# Reading the interface between a minibinder and KdsC

The surface this binder covers is mostly helical: a nonpolar patch of leucine, proline and alanine, bordered by acidic side chains, a histidine and an arginine. It belongs to the bacterial enzyme 3-deoxy-D-manno-octulosonate 8-phosphate phosphatase, KdsC.

Target sequence: MDRLQPGAVPAGRAVSDSGGFPAPVLERAARVVLVSFDVDGVLTDGRIVYSERGDEIKAFHVQDGSAIKMLQAEGVQCAIITGRTSTIVERRAGELGVAHVHQGVEDKASVLEALLARLGIDADRAAHVGDDLPDLPAFAAVGLAIGVPNGHPAALARTHYVTRTAGGQGVAREVCELVLRARGRWSYGP

The binder has 66 residues and meets this surface with two helices and the loop between them.

Starting design: MTVLQEYLAAREAKAAYREYRAAGPEEPDEPAGPGGDLTASEYFDRLEARYERRLERHLRREREQQ

A model of the two together, with the target as the first chain:
């Protein structure tokens, strides 16, 4: 069958408009309805920064903020699952309308599985973005495991995709582009 | 089911770390648990054992309902 007919251009993007993402990754991303994010090393560059007074400081990328809002506007739920506990993370999540925030997590797979069960989401429709050894159980529990180039080699060996963008430099924006392109919903250019 | 999938995820995580260790230079086992008081190997062992106990409880409940 001809993919295109005269005067009947599809409303979405052409099939070949992959944004440079590999086809197997796009196939997995097309199923995604929830993305779980680690914080340190994913939404940040992984550094722990203290003020002279000992207050912890985190630096988030503004493009990740808009990306998380874009995912949620498209009906993709976003979650934060992190081993550390930080009021900075609660504040950022509140700013972005992220309803699923789990901090102080020893066992990311258990927390993620419980969240998915509560929401009625099958594991193959979830993605997890992580960088380190505690993310390995979560990678094994989802249909799309995503690492970052600054990640631990053992963790990266168990991902389906490693972002081009390093932690703290817009990783969630790249993940947003991947998921929305896979669903034919990306409209912000090449 | 979910309980079995969690157990298998813990086993896969442990296997991933073992593969990394076998391929790399000999180094002390790195910390990975909460508070930094567990080695990565101990952390993954504990996760696997926790899920194994959950699976055993699940299977016992199924037998008792038959």
């Amino acid at each position: 069958m001809d993919r295109l007919q005269p005067g009947a251009v599809p409303a979405g993007r052409a099939v070949s408009d992959s944004g440079g993402f590999p086809a197997p990754v796009l196939e997995r991303a097309a199923r995604v309805v929830l993305v779980s994010f680690d914080v340190d090393g994913v939404l940040t560059d992984g550094r722990i920064v203290y003020s002279e007074r000992g207050d912890e400081i985190k630096a988030f990328h503004v493009q990740d903020g808009s990306a998380i809002k874009m995912l949620q506007a498209e009906g993709v739920q976003c979650a934060i699952i992190t081993g550390r506990t930080s009021t900075i993370v609660e504040r950022r999540a509140g700013e972005l309308g992220v309803a699923h925030v789990h901090q102080g997590v020893e066992d990311k797979a258990s927390v993620l599985e419980a969240l998915l069960a509560r929401l009625g989401i099958d594991a193959d429709r979830a993605a997890h973005v992580g960088d380190d050894l505690p993310d390995l159980p979560a990678f094994a529990a989802v249909g799309l495991a995503i690492g970052v180039p600054n990640g631990h080699p053992a963790a990266l060996a168990r991902t389906h995709y490693v972002t081009r963008t390093a932690g703290g430099q817009g990783v969630a924006r790249e993940v947003c582009e991947l998921v929305l392109r896979a669903r034919g919903r990306w409209s912000y250019g090449p | 089911m979910t309980v079995l999938q969690e157990y298998l995820a813990a086993r896969e995580a442990k296997a991933a770390y073992r593969e990394y260790r076998a391929a790399g230079p000999e180094e002390p086992d790195e910390p990975a648990g909460p508070g930094g008081d567990l080695t990565a190997s101990e952390y993954f062992d504990r996760l696997e054992a926790r899920y194994e106990r959950r699976l055993e409880r699940h299977l016992r409940r199924e037998r008792e309902q038959q």

Nothing here is measured in a laboratory; every structure and every outcome is a computed prediction. Each trial mutates the best design so far, the incumbent, and is compared with it.

## Tyr17 to Asn and Gly35 to Asn

Is binding enhanced by changing Tyr17 to Asn and Gly35 to Asn? No, it is predicted to be greatly diminished, and the starting design stays. Tyr17, in the binder's first helix, rests against target Leu133, while Gly35 in the loop has no steady contact. The variant cannot be placed reliably. Losing an aromatic ring beside a leucine is a plausible cause, but the two mutations are not separated.

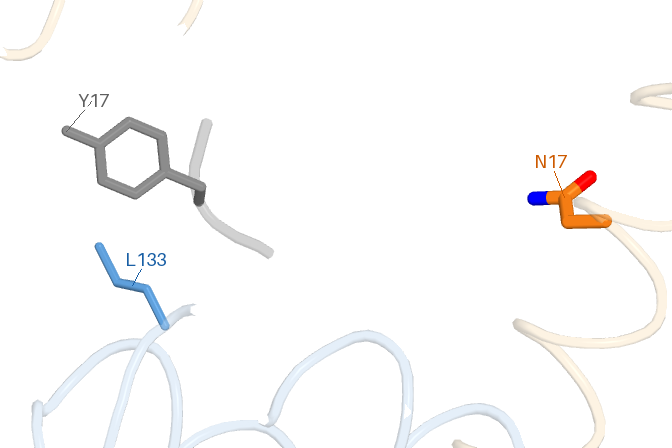
Tyr17 to Asn near target Leu133, overlaid on the earlier pose, with the old side chain gray, the new one orange and target residues blue. Dashes in these pictures mark polar contacts in a single prediction; a bond that most other predictions lack is treated as absent in the text.

## Glu19 to Gln

Should we worry that Glu19 to Gln might wreck binding? No, it seems to leave predicted binding alone. The salt bridge from this first-helix position to target Arg158 becomes a hydrogen bond, suggesting that a neutral polar partner suffices. With no gain, the incumbent stays.

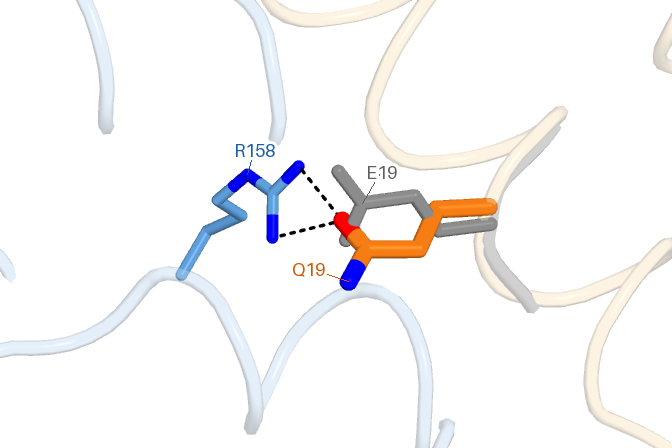
Glu19 to Gln beside target Arg158.

## Tyr51 to Gln

Would you expect Tyr51 to Gln to improve, impair or maintain binding? In this design it likely impairs binding severely, and it is set aside. Tyr51, in the second helix, hydrogen-bonds to target Asp107 and lies against both Asp107 and Ser110. The variant has no dependable pose, so its contacts cannot explain the drop.

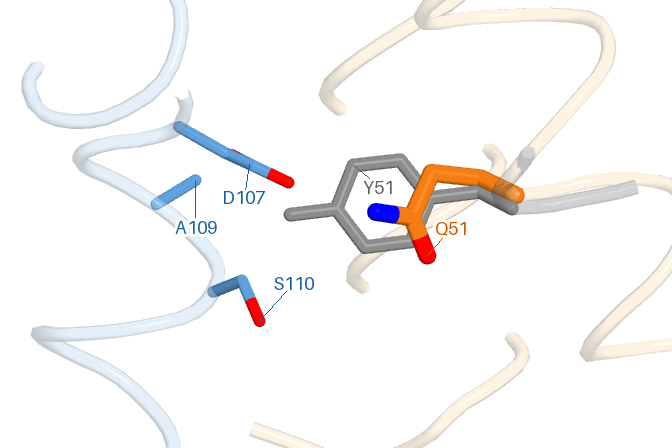
Tyr51 to Gln, overlaid on the earlier pose, with target Asp107, Ala109 and Ser110.

## Ala13 to Ile and Tyr17 to Phe

Do Ala13 to Ile and Tyr17 to Phe improve recognition of the target? No, predicted recognition worsens sharply, and neither is kept. Binder Ala13 sits against target Leu136 and Pro137, one turn from Tyr17 and its contact with Leu133. The variant's placement is uncertain. Branched isoleucine may crowd the patch, or the lost hydroxyl may matter.

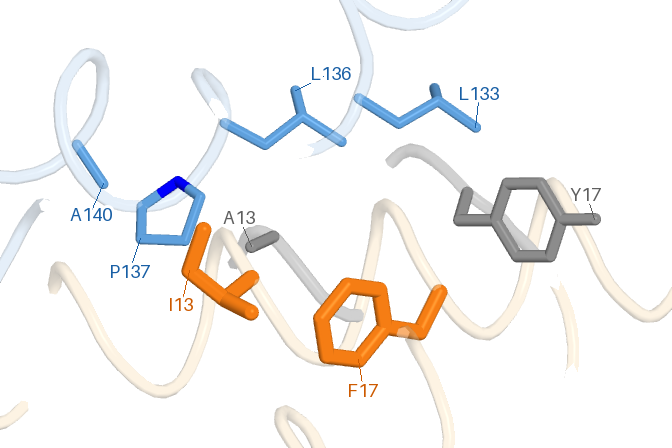
Ala13 to Ile and Tyr17 to Phe, with target Leu133, Leu136, Pro137 and Ala140.

## Ala16 to Leu

Is the binder improved by Ala16 to Leu? It appears not; modelled binding worsens, so alanine stays. Its methyl group, on the first helix, meets target Leu136 and Arg158. With leucine no convincing pose emerges, perhaps because there is little room for extra bulk.

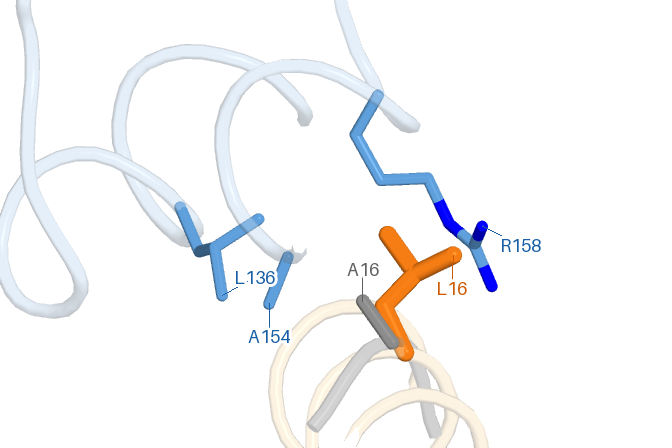
Ala16 to Leu, overlaid on the earlier pose, with target Leu136, Ala154 and Arg158.

## Glu6 to Thr

Is binding enhanced by Glu6 to Thr? Yes, it is predicted to be greatly enhanced, and the variant becomes the incumbent. Glu6, early in the first helix, holds a negative charge close to target Glu113. Threonine only grazes Ala109 and Glu113, and binder Glu12 loses its packing against Arg158. The benefit therefore probably comes from removing repulsion more than from adding contact.

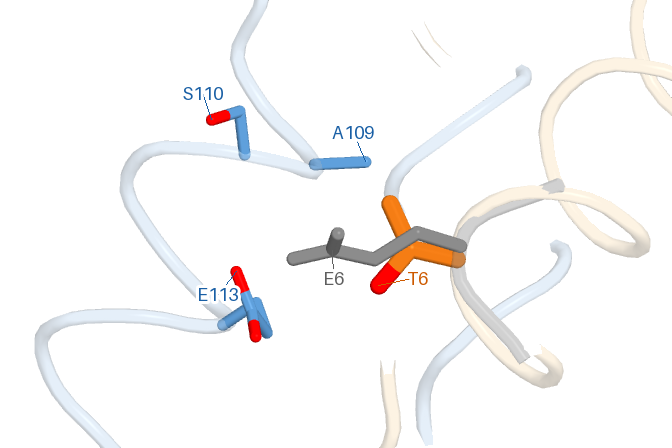
Glu6 to Thr, with target Ala109, Ser110 and Glu113.

## Glu19 to Asn and Arg50 to Leu

Is there reason to fear Glu19 to Asn together with Arg50 to Leu? Yes, binding is predicted to worsen, and both are dropped. Asn19 loses hold of target Arg158. In the second helix, Arg50's salt bridges to target Glu106 and Asp107 give way to simple packing against Glu106. The binder shifts, with its Ala9 and Ala13 leaving Ala140 and Pro137 for new contacts with Leu136 and Leu133. Lost charge pairing at either site could be responsible.

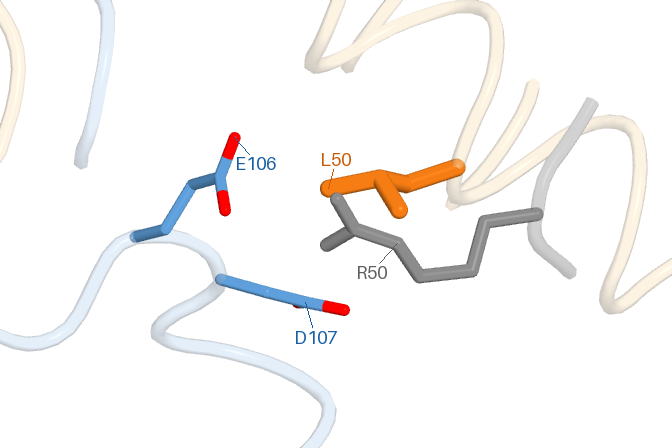
Arg50 to Leu, with target Glu106 and Asp107.

## Ala16 to Trp

Will Ala16 to Trp improve, impair or maintain binding? It likely impairs it, and the incumbent stands. Tryptophan keeps the contacts with target Leu136 and Arg158, reaches Ala157 and hydrogen-bonds to the backbone of Ala154. However, binder Glu12 leaves Ala140, and Glu19 loses its salt bridge to Arg158. The large ring seems to cost its neighbours more than it contributes.

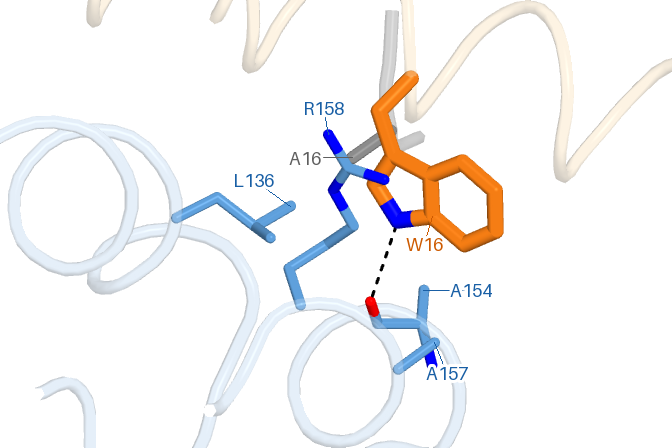
Ala16 to Trp, with target Leu136, Ala154, Ala157 and Arg158.

## Glu12 to Ala and Tyr51 to His

Do Glu12 to Ala and Tyr51 to His confer better recognition? No, computed recognition is far worse, and neither is retained. Binder Glu12 touches target Ala140 and pairs with Arg158, while Tyr51 now hydrogen-bonds to Asp107 and the Ser110 backbone. Alanine cannot form a salt bridge and histidine has a shorter reach, but the variant's pose is unresolved and either could be at fault.

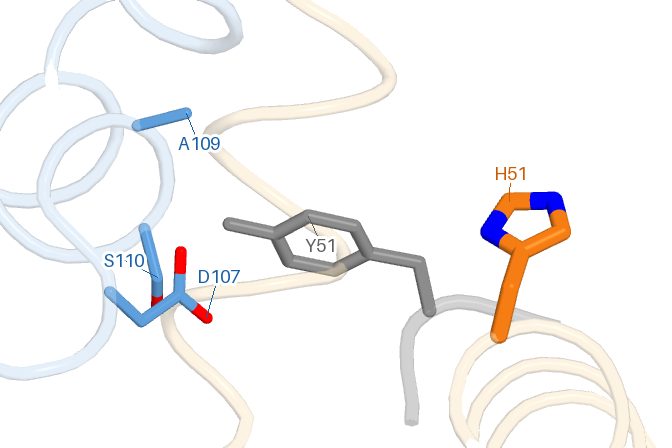
Tyr51 to His, overlaid on the earlier pose, with target Asp107, Ala109 and Ser110.

## Ala16 to Ile

Does Ala16 to Ile make a better binder? Apparently not; predicted binding worsens, and alanine remains. Isoleucine meets target Leu133 and Ala154 in place of Leu136 and Arg158, and the first helix slides off Ala140 and Pro137. Leucine, tryptophan and isoleucine all trail alanine, suggesting that a small residue here lets the helix seat well.

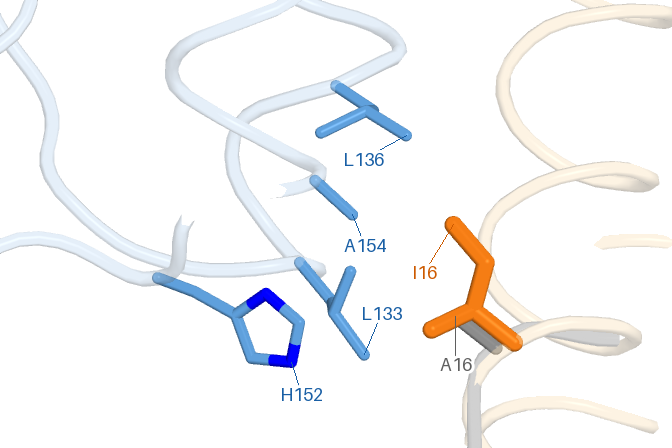
Ala16 to Ile, with the old binder overlaid on the new pose, beside target Leu133, Leu136, His152 and Ala154.

## Tyr20 to Trp and Tyr51 to His

Is binding enhanced by combining Tyr20 to Trp with Tyr51 to His? No, it is expected to fall steeply, and the incumbent holds. Tyr20, in the first helix, covers target His152, Pro153 and Ala154. The variant yields no trustworthy arrangement. Tryptophan may fit poorly, but both variants carrying His51 fare badly, so it cannot be singled out.

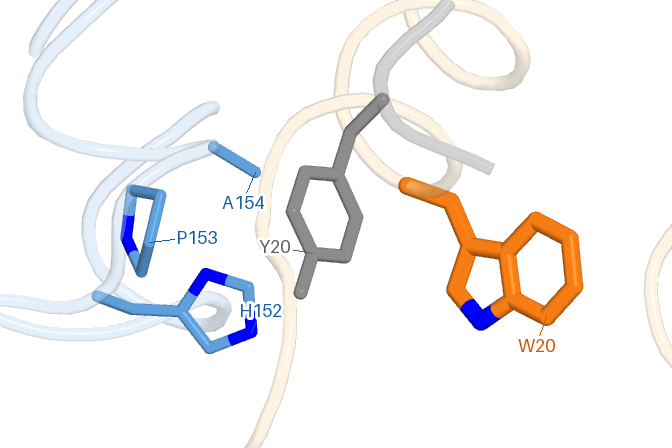
Tyr20 to Trp, overlaid on the earlier pose, with target His152, Pro153 and Ala154.

## Ala10 to Val and Arg50 to Lys

Should we worry about Ala10 to Val with Arg50 to Lys? No, the pair is predicted to enhance binding, and both are carried forward. Binder Ala10 has no steady contact, whereas valine brushes target Pro137. Lys50 keeps the salt bridge to Asp107 but not to Glu106, and binder Thr6 gains a hydrogen bond to Glu113. Added nonpolar contact with the positive charge preserved may explain the gain, though neither mutation is tested alone.

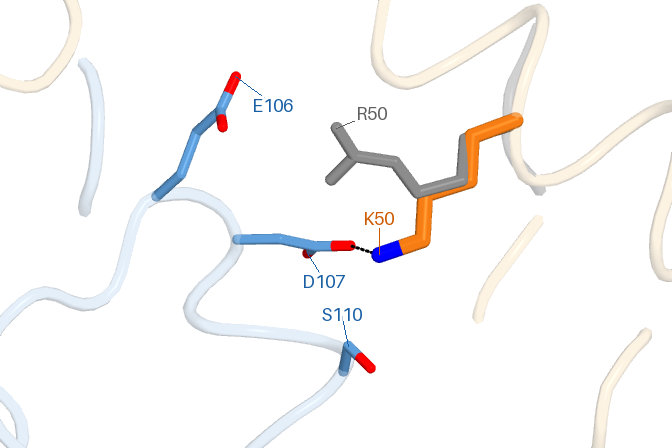
Arg50 to Lys, with target Glu106, Asp107 and Ser110.

## Tyr51 to Gln

On this incumbent, does Tyr51 to Gln improve, impair or maintain binding? It likely improves it, and the variant takes over. Glutamine gives up the ring's packing but hydrogen-bonds to target Asp107 and Ser110. Binder Lys50 switches from Asp107 to Glu106, and Leu47 gains packing against Glu106 as Tyr43 loses it. The same mutation is strongly unfavourable in the starting design, so its value appears to depend on one or more of Thr6, Val10 and Lys50.

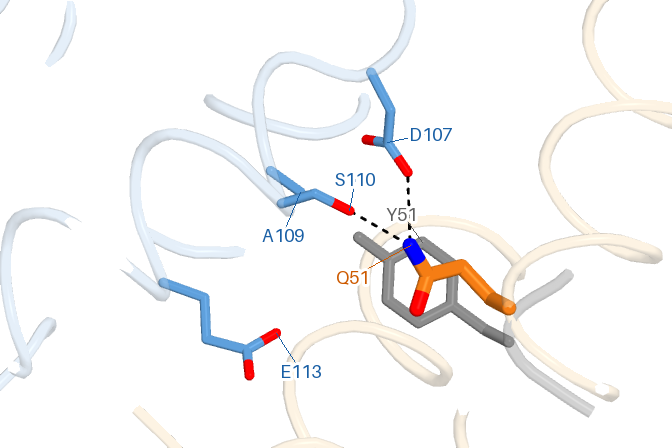
Tyr51 to Gln, with target Asp107, Ala109, Ser110 and Glu113.

## Val3 to Arg and Phe44 to Trp

Do Val3 to Arg and Phe44 to Trp sharpen recognition? No, modelled recognition becomes much worse, and both are discarded. Binder Val3 only skims target Glu113, while Phe44 in the second helix lies on Leu133, Leu136 and Pro137. The variant finds no reliable position. Tryptophan may overfill this nonpolar patch, though the arginine could also contribute.

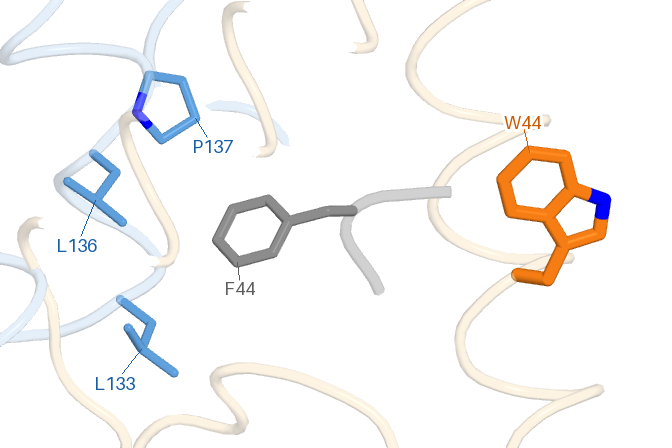
Phe44 to Trp, overlaid on the earlier pose, with target Leu133, Leu136 and Pro137.

## Pro34 to Asp

Is the binder improved by Pro34 to Asp? It appears not; predicted binding hardly changes, and proline stays. This loop position trades a glancing contact with target Glu106 for a salt bridge to target Arg84. A charge pair on a loop may gain little once lost hydration and flexibility are paid for.

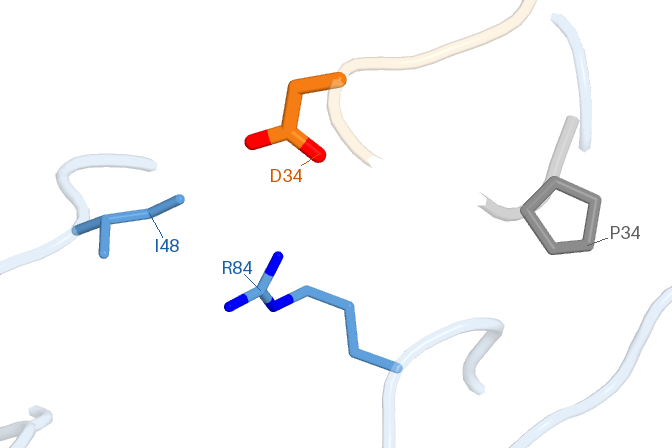
Pro34 to Asp, with the old binder overlaid on the new pose, beside target Ile48 and Arg84.

## Thr6 to Tyr

Is binding enhanced by Thr6 to Tyr? No, it is predicted to be much diminished, and threonine is kept. Thr6 nestles against target Ala109 and hydrogen-bonds to Glu113, whereas the tyrosine variant cannot be placed with confidence. Both are neutral, so avoiding negative charge seems insufficient; size probably matters too.

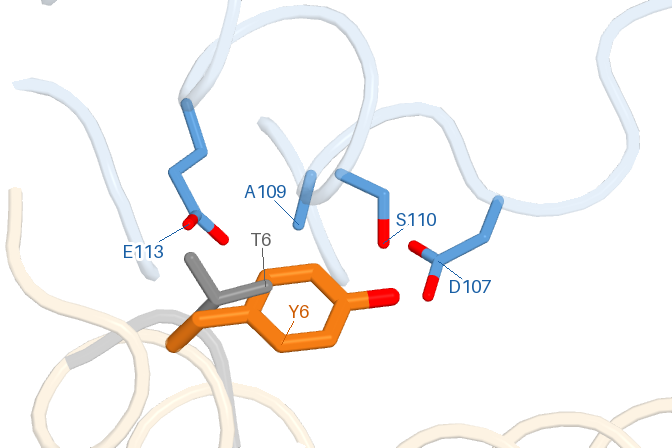
Thr6 to Tyr, overlaid on the earlier pose, with target Asp107, Ala109, Ser110 and Glu113.

## What KdsC wants from a binder

The best design overall carries Glu6 to Thr, Ala10 to Val, Arg50 to Lys and Tyr51 to Gln. It is predicted to bind far better than the start, with a confidently modelled interface.

Final design: MTVLQTYLAVREAKAAYREYRAAGPEEPDEPAGPGGDLTASEYFDRLEAKQERRLERHLRREREQQ

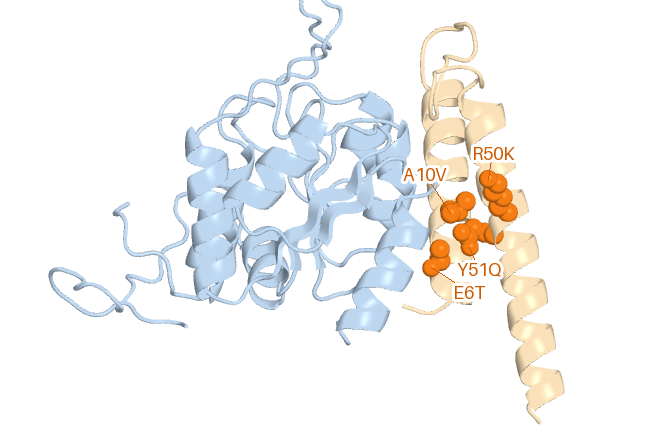
The final complex, with the target pale blue, the binder pale orange and side chains that differ from the start as orange spheres.

Over target Leu133, Leu136 and Pro137, the predictions favour small residues at binder positions 13 and 16, flanked by aromatic Tyr17 and Phe44, with Tyr20 covering target His152 through Ala154. The case against added bulk is clearest at position 16, since the others change only in pairs.

Along the acidic edge, they favour a small, neutral, polar residue at binder position 6 facing Glu113, a positive charge at 50 near Glu106 and Asp107, and a hydrogen-bonding side chain at 51, where glutamine helps only in the later background. Target Arg158 pairs with binder Glu12 and Glu19, although glutamine serves about as well at 19.

The predictions argue against placing an acid or a large ring at position 6, crowding the nonpolar patch, or stripping salt bridges from both borders at once.